# Side-chain edits in an antibody Fv designed against L-rhamnose mutarotase

The target, L-rhamnose mutarotase: MQRMGMVIGVKPEMIAEYKRLHAAVWPEVLALISESNIRNYTIFLREPENLLFGYWEYHGSDFSADMAKIAASPKNQEWWSFTIPCQQPLESRKEGEWWAMMEETFHLD

The starting antibody Fv: VH: QITLKESGPTLVKPTQTLTLTCTVSGFSLTDYIVNWIRQPPGKALEWLGVIWASGSTRYNAAFMSRLTITKDNSKNQVVLTMNNMDPVDTATYYCARDEFTGFPFTIDYWGQGTLVTVSS VL: DIQMTQSPSSLSASVGDRVTITCKASQDISELLAWYQQKPGKAPKLLIYDASNRHTGVPDRFSGSGYGTDFTFTISSLQPEDIATYFCQQHYSYPYTFGQGTKLEIK

In silico complex, binder last:
Amino acid sequence: MQRMGMVIGVKPEMIAEYKRLHAAVWPEVLALISESNIRNYTIFLREPENLLFGYWEYHGSDFSADMAKIAASPKNQEWWSFTIPCQQPLESRKEGEWWAMMEETFHLD
Amino acid sequence: QITLKESGPTLVKPTQTLTLTCTVSGFSLTDYIVNWIRQPPGKALEWLGVIWASGSTRYNAAFMSRLTITKDNSKNQVVLTMNNMDPVDTATYYCARDEFTGFPFTIDYWGQGTLVTVSS
Amino acid sequence: DIQMTQSPSSLSASVGDRVTITCKASQDISELLAWYQQKPGKAPKLLIYDASNRHTGVPDRFSGSGYGTDFTFTISSLQPEDIATYFCQQHYSYPYTFGQGTKLEIK
């Protein structure tokens, strides 16, 4: 199991829309996330910095393959067509990232 | 081989309804997204709308009152219906597929296009 | 809607020249910009996506760069077969919007 933290900006004028979308995430998207070995997925919003912090626990054996499965889903792509316009990626993110991945510095069971 | 081909009338009278059919090959409409886009003579391309693999649609607000996109997965066909045609709607009409491999996705294959002239 | 402003509208250059075309978005679209080539009477062809990634089979002389609102497309050494109209498209949000195009001619 691998814990992953990630961060992305959110456009201030899109915060309400982002919250509305995530109040009722589509069942097909939820199922896809679970089928891709992702557990305990939580997204936090920090205002006034307008940052979204994501956390999940990956329980699979091939993260790249599971992420490719999510990206290849037409239903997930439709979902992203609503969420991506809300988001503002960080310039400091690594090549190939949308959400910037964060280093784990502490964990306590 | 991935192909998209637009077919339908090339001349339509004002107020009539345009129906264009996009026939696809080399991929499944259950897995890919198809857009309709037009280009008026000498002007920029205009996105009309999209139909997802699920059958859900999204339309450009400028056209949504008179625009319908449907599909038949078993016939490999996507259909554009546009009501109340006007001479300003004279354009080359294209269907185009979004690339399935990118995030976010991009249009990777276009049909040859069909010129539709709206004239008395 | 996100407005895409492309310049120049036309360009004449010699074989072997370096050609540069620019595209400006009315708002921040990150790197989500594509470049297309359209030859007369032909379907548009995807050259560049995500501002800088060449699509499969696209020659190395075609390149793109940019982030945010300002984007550049470059042909490093113009070839005779590159006569076409080139246009940008943002793929950040619907509706997809396009630059008005740049007609490229060989002098």

The site centred on a helical stretch of the target from Pro74 to Cys86, with neighbouring loops carrying Lys11, Gln88, Pro89, Arg93 and Trp98. In the starting design, the heavy variable domain (VH) lay mainly against the helical stretch, while the light variable domain (VL) covered its end and the loops. Residues marked VH or VL belong to the binder and all others to the target, with numbering sequential along each chain.

Every structure and outcome here was computed, and no binding was measured. Each trial edited the best design so far and was compared with it.

## Trial 1: VL L32F

For the VL L32F variant, the predicted strength of binding shrank sharply. VL Leu32, in CDR-L1, had rested against the target's Trp98, whereas the phenylalanine variant could not be placed with confidence. Both side chains are hydrophobic, so the larger, stiffer ring may simply have fitted poorly. Leucine stayed.

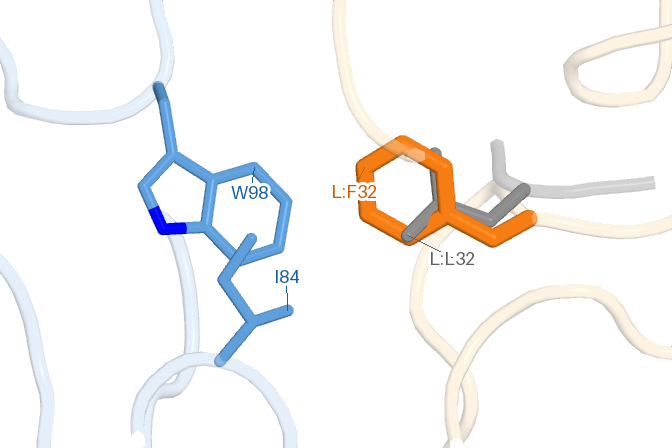
VL L32F is shown beside Ile84 and Trp98, with the old side chain gray, the new one orange and target residues blue. Throughout, dashed lines are the polar contacts of just the one model drawn; the description keeps to bonds found in a majority of the models.

## Trial 2: VH R58L

What VH R58L did, basically, was reduce predicted binding by a wide margin. VH Arg58, in CDR-H2, had hydrogen-bonded to Ser81 and leaned on Phe82. Leucine lacks arginine's reach and its flat, charged tip, either of which might have mattered, but no reliable pose emerged to settle the question. The edit was dropped.

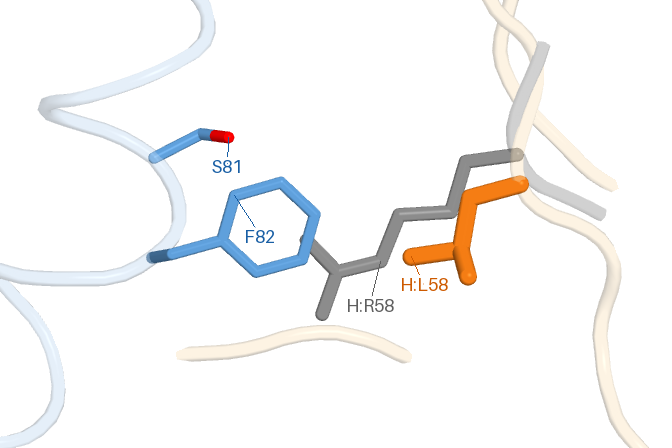
VH R58L is shown with target residues Ser81 and Phe82.

## Trial 3: VH D31S

Were VH D31S adopted, the model predicted, the target would be held more weakly. VH Asp31, in CDR-H1, had only grazed Pro74, and the serine variant's placement was uncertain. So faint a contact did not explain the loss. Aspartate was retained.

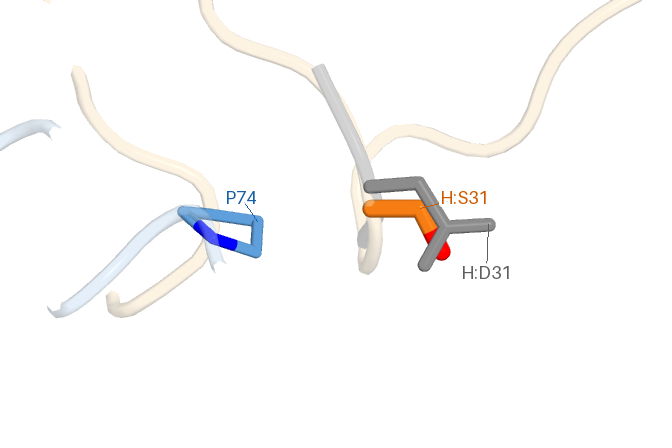
VH D31S is shown beside the target's Pro74.

## Trial 4: VH D31R

For the VH D31R variant, the computed strength of binding fell, and the edit was set aside. The light touch on Pro74 gave way to another uncertain pose. Since both a small neutral residue and a long positive one fared worse, aspartate's charge or its influence on loop shape may have been useful.

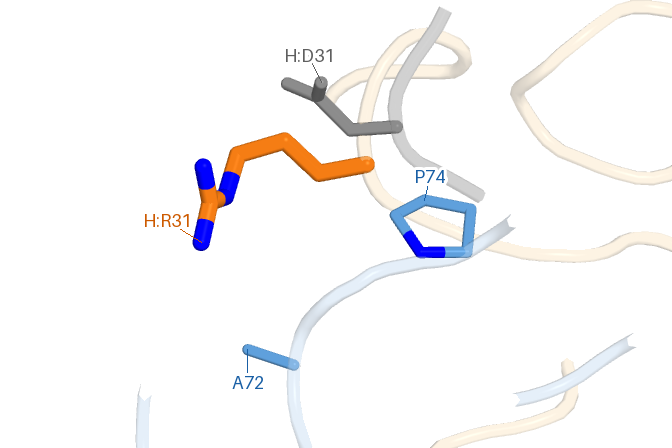
VH D31R is shown with target residues Ala72 and Pro74.

## Trial 5: VL Y92F

What VL Y92F did was reduce modelled binding. VL Tyr92, in CDR-L3, had packed against Lys11, Ile84 and Pro85 while hydrogen-bonding to Lys11 and the backbone of Pro85 and Gln87. Phenylalanine keeps the ring but lacks the hydroxyl, so lost hydrogen bonds were the likely cause, although the variant gave no trustworthy pose. Tyrosine stayed.

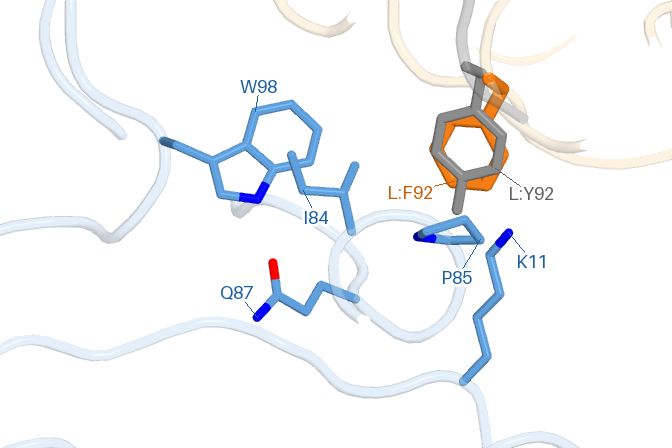
VL Y92F is shown among target residues Lys11, Ile84, Pro85, Gln87 and Trp98.

## Trial 6: VL L32R

With VL L32R in place, the target was predicted to be held far more weakly. The edit put a charge where leucine had met Trp98, and the complex could no longer be modelled confidently. Together with the phenylalanine result, this suggested a space suited to a modestly sized nonpolar side chain. Leucine was again kept.

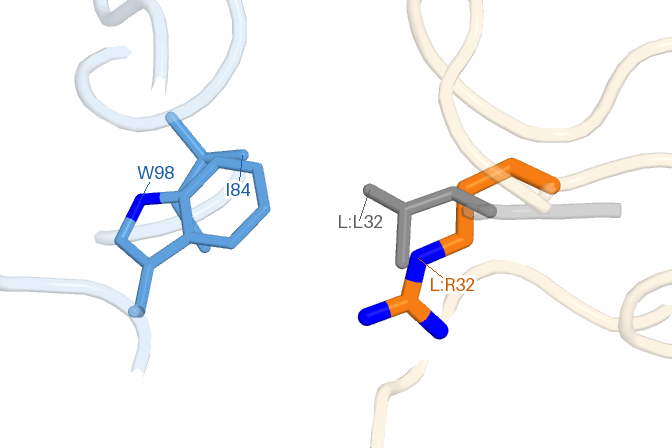
VL L32R is shown with target residues Ile84 and Trp98.

## Trial 7: VL S30A

For the VL S30A variant, the predicted strength of binding grew. VL Ser30, in CDR-L1, had sat against Pro89 and Trp98, and alanine kept the same partners. A plain methyl group probably suited those rings better than a hydroxyl, which is costly to bury without a hydrogen bond. This variant became the best design so far.

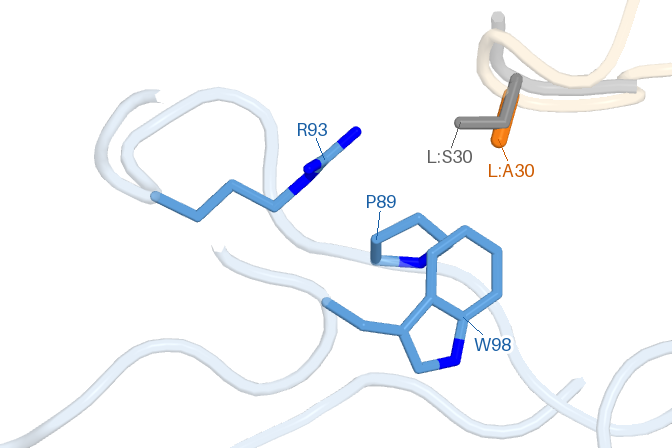
VL S30A is shown near target residues Pro89, Arg93 and Trp98.

## Trial 8: VH W52F

What VH W52F did, in essence, was boost predicted binding. VH Trp52, in CDR-H2, had lain against Glu78 and Ser81 in the best design so far, while phenylalanine met only Glu78. The smaller ring may have settled more comfortably against the helix, though the contacts alone did not explain the gain. The edit was carried forward.

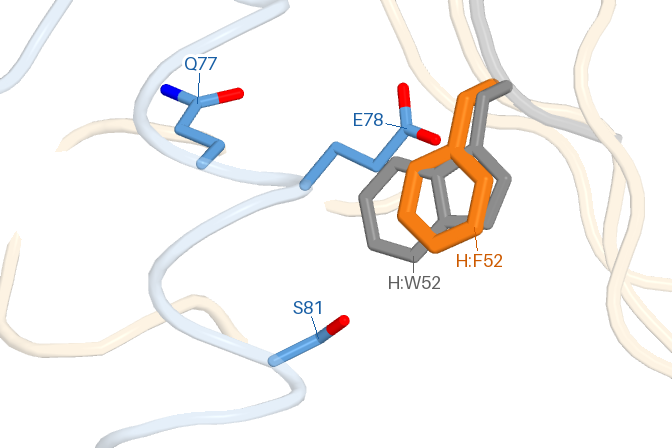
VH W52F is shown with target residues Gln77, Glu78 and Ser81.

## Trial 9: VL Y94F

Were VL Y94F adopted, the target would be held about equally tightly, according to the prediction. VL Tyr94, in CDR-L3, had pressed on Ser81, which phenylalanine merely brushed. Elsewhere, VH Phe100 gained contact with Trp80 and the framework residue VL Tyr67 with Glu91, perhaps offsetting the looser fit. The best design so far was unchanged.

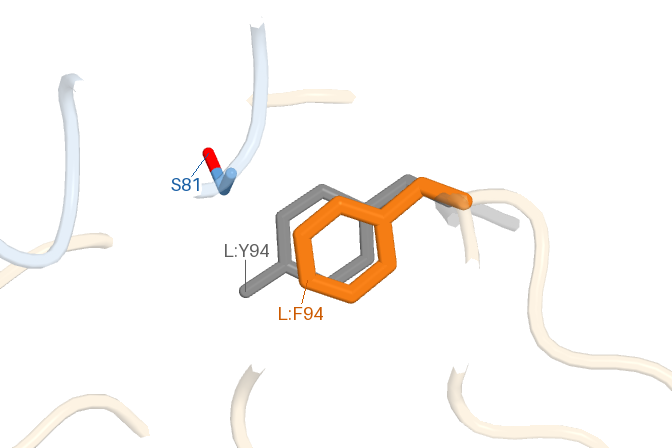
VL Y94F is shown beside the target's Ser81.

## Trial 10: VH S54K

For the VH S54K variant, the modelled strength of binding persisted at about the same level. VH Ser54, in CDR-H2, had hydrogen-bonded to Glu78, whereas lysine only skimmed Lys75. That bond appeared dispensable, possibly because VH Ser56 also engaged Glu78. The edit was not taken up.

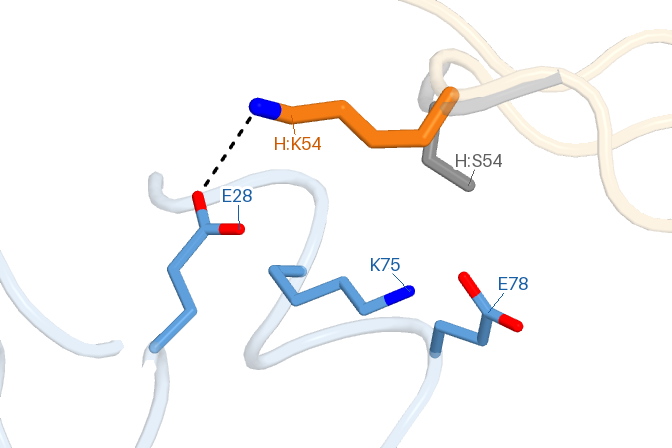
VH S54K is shown with target residues Glu28, Lys75 and Glu78.

## Trial 11: VH F105E

What VH F105E did was weaken predicted binding. VH Phe105, in CDR-H3, had packed against Gln77, and glutamate did so too, but a hydrogen bond between VL Gln27 and Lys11 disappeared. The cost of drawing a charged group out of water without a salt bridge may have contributed. Phenylalanine stayed.

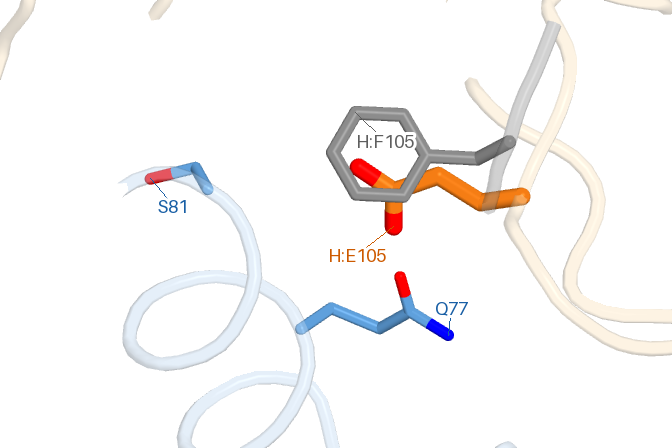
VH F105E is shown with target residues Gln77 and Ser81.

## Trial 12: VH I33N

With VH I33N, the target was expected to be held about as tightly as before. VH Ile33, in CDR-H1, had scarcely reached Gln77, and asparagine made no consistent contact. The position seemed to contribute little directly, and the edit was left behind.

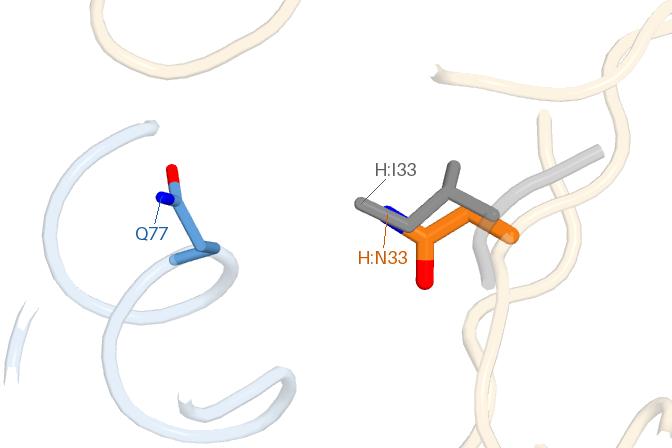
VH I33N is shown beside the target's Gln77.

## Trial 13: VH P104G

For the VH P104G variant, the computed strength of binding rose. VH Pro104, in CDR-H3, had rested on Ile84, while glycine had no lasting contact of its own. Its neighbours shifted, however: VH Phe103 left Trp80 and Ile84 for Gly96 and Glu97, and VH Phe100 gained contact with Trp80. VH Arg58 also lost its hydrogen bond to Ser81, suggesting that this bond alone had not accounted for arginine's value.

Proline restricts the backbone and glycine frees it, so the loop may have found a better arrangement for its aromatic rings. The edit joined VL S30A and VH W52F in the best design so far.

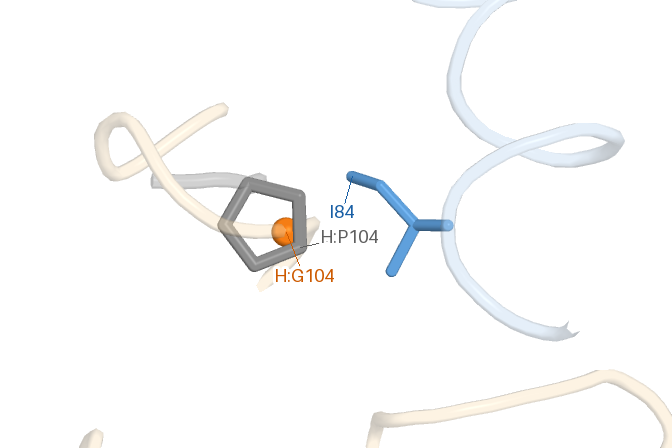
VH P104G is shown beside the target's Ile84.

## Trial 14: VH S56R

What VH S56R did, basically, was lower predicted binding. VH Ser56, in CDR-H2, had hydrogen-bonded to Glu78. Arginine formed a salt bridge with that residue and lay against both it and Trp26, so the contacts offered no obvious reason for the decline. Immobilising a long, well-hydrated side chain may have cost more than the bridge returned. Serine was kept.

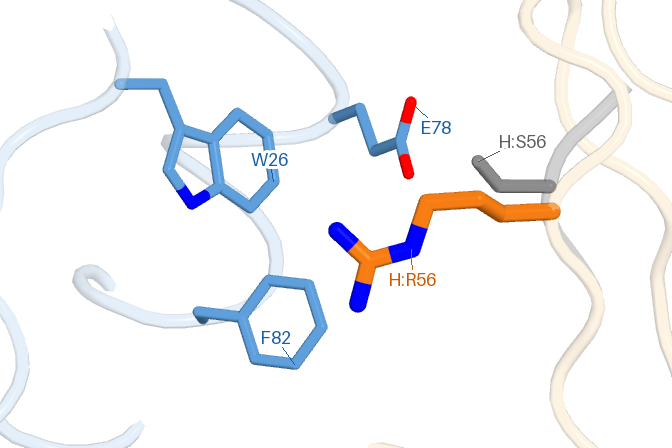
VH S56R is shown with target residues Trp26, Glu78 and Phe82.

## Trial 15: VL Y94F

With VL Y94F added to the design now carrying VH P104G, the target was predicted to be held more tightly. This time tyrosine had only brushed Ser81, and phenylalanine did likewise. Elsewhere, VH Phe105 gained packing against Ser81, and VL Tyr67 gained a hydrogen bond to Arg93.

The same edit had been neutral in trial 9, so the altered CDR-H3 had plausibly left tyrosine with less to contribute. An edit's worth can depend on the design that receives it. This one was carried forward.

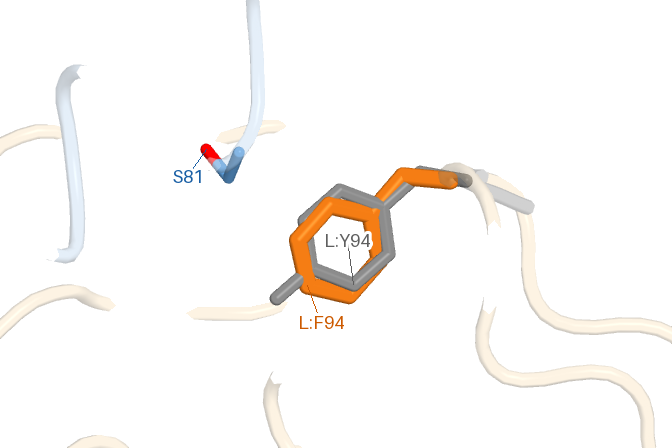
VL Y94F is shown next to the target's Ser81.

## Trial 16: VH F105Y

For the VH F105Y variant, the predicted strength of binding held roughly steady. Tyrosine preserved phenylalanine's contacts with Gln77 and Ser81 and added a hydrogen bond to the backbone of Glu78, while VH Ala53 lost touch with Pro74. These changes may have cancelled out. Set beside the glutamate result, this pointed to a preference for an uncharged ring. Phenylalanine remained.

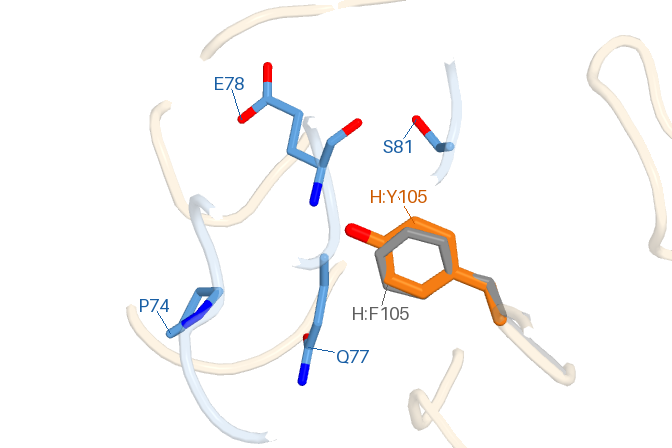
VH F105Y is shown among target residues Pro74, Gln77, Glu78 and Ser81.

## Trial 17: VH F100I

What VH F100I did was cut modelled binding severely. VH Phe100, in CDR-H3, had spanned Gln77 and Trp80, but isoleucine reached only Gln77, and VL Tyr67 lost its hydrogen bond to Arg93. A shorter side chain that branches next to the backbone probably could not stand in for the broad ring. The edit was discarded.

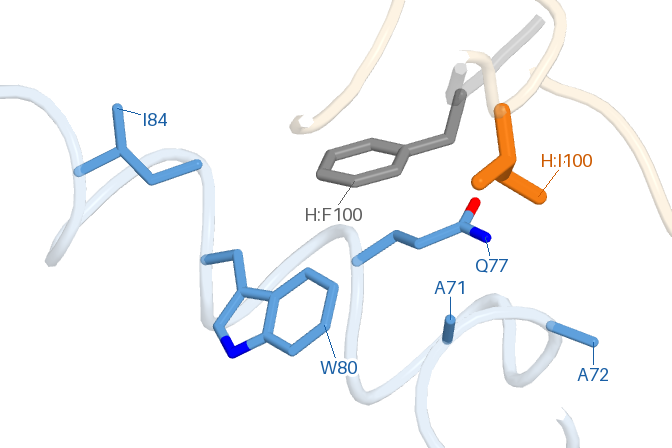
VH F100I is shown among target residues Ala71, Ala72, Gln77, Trp80 and Ile84.

## Trial 18: VH F100L

Were VH F100L adopted, the model indicated, the target would be held more weakly. Leucine kept the contact with Trp80 but exchanged Gln77 for Ala71. VH Arg58 regained its hydrogen bond to Ser81, while VL Tyr67 lost its bond to Arg93. Retaining Trp80 may explain why leucine cost less than isoleucine, yet neither matched phenylalanine, which stayed.

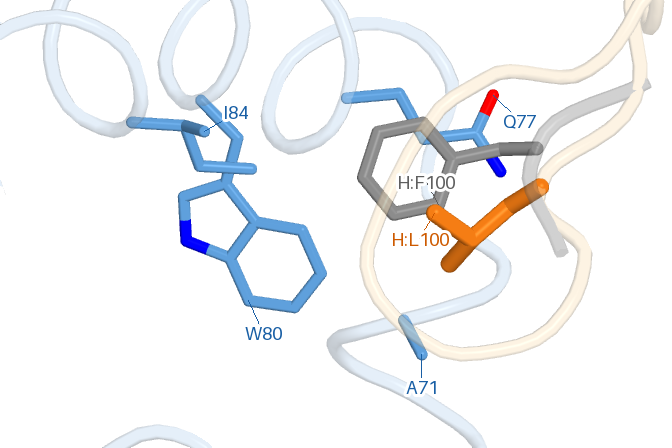
VH F100L is shown among target residues Ala71, Gln77, Trp80 and Ile84.

## The design with VH W52F, VH P104G, VL S30A and VL Y94F

The best design overall was the variant from trial 15, which combined these edits and was predicted to bind far better than the start, with a confidently modelled interface.

Its sequence: VH: QITLKESGPTLVKPTQTLTLTCTVSGFSLTDYIVNWIRQPPGKALEWLGVIFASGSTRYNAAFMSRLTITKDNSKNQVVLTMNNMDPVDTATYYCARDEFTGFGFTIDYWGQGTLVTVSS VL: DIQMTQSPSSLSASVGDRVTITCKASQDIAELLAWYQQKPGKAPKLLIYDASNRHTGVPDRFSGSGYGTDFTFTISSLQPEDIATYFCQQHYSFPYTFGQGTKLEIK

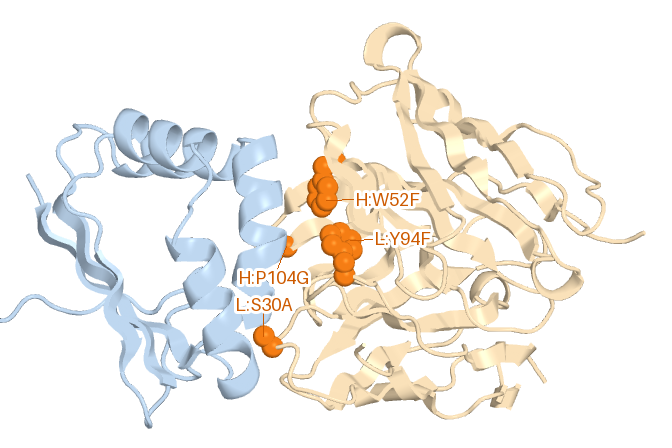
The whole final complex is shown with the target pale blue, the binder pale orange and the side chains that differ from the start as orange spheres.

## What this target wants from a binder

Along the helical stretch, the predictions favored aromatic side chains in CDR-H3: phenylalanine at VH 100 against Gln77 and Trp80, and phenylalanine or tyrosine at VH 105 against Gln77 and Ser81. Glycine was preferred to proline at VH 104, with VH Phe103 lying against the target loop from Gly96 to Trp98. Near Glu78 and Phe82, the favored combination was VH Phe52, a small hydrogen-bonding VH Ser56 and a long VH Arg58. VH Asp31 was also worth keeping, for reasons the contacts left unclear.

Over the target's loops, the predictions favored compact nonpolar residues beside Trp98, namely VL Ala30 and VL Leu32, and a tyrosine at VL 92 that could bond to Lys11 and the nearby backbone. VL Glu31 and VL Tyr67 engaged Arg93, and VL Asp28 engaged Gln88, but these were never varied. Phenylalanine at VL 94 helped only once VH Gly104 was present, while VH 33 and VH 54 each tolerated the substitution tried.

The predictions argued against bulk or charge at VL 32, removing the hydroxyl at VL 92, aliphatic replacements at VH 58 or VH 100, glutamate at VH 105 and arginine at VH 56. An added hydrogen bond or salt bridge did not by itself secure better predicted binding, and every edit carried forward made a side chain smaller while leaving it uncharged.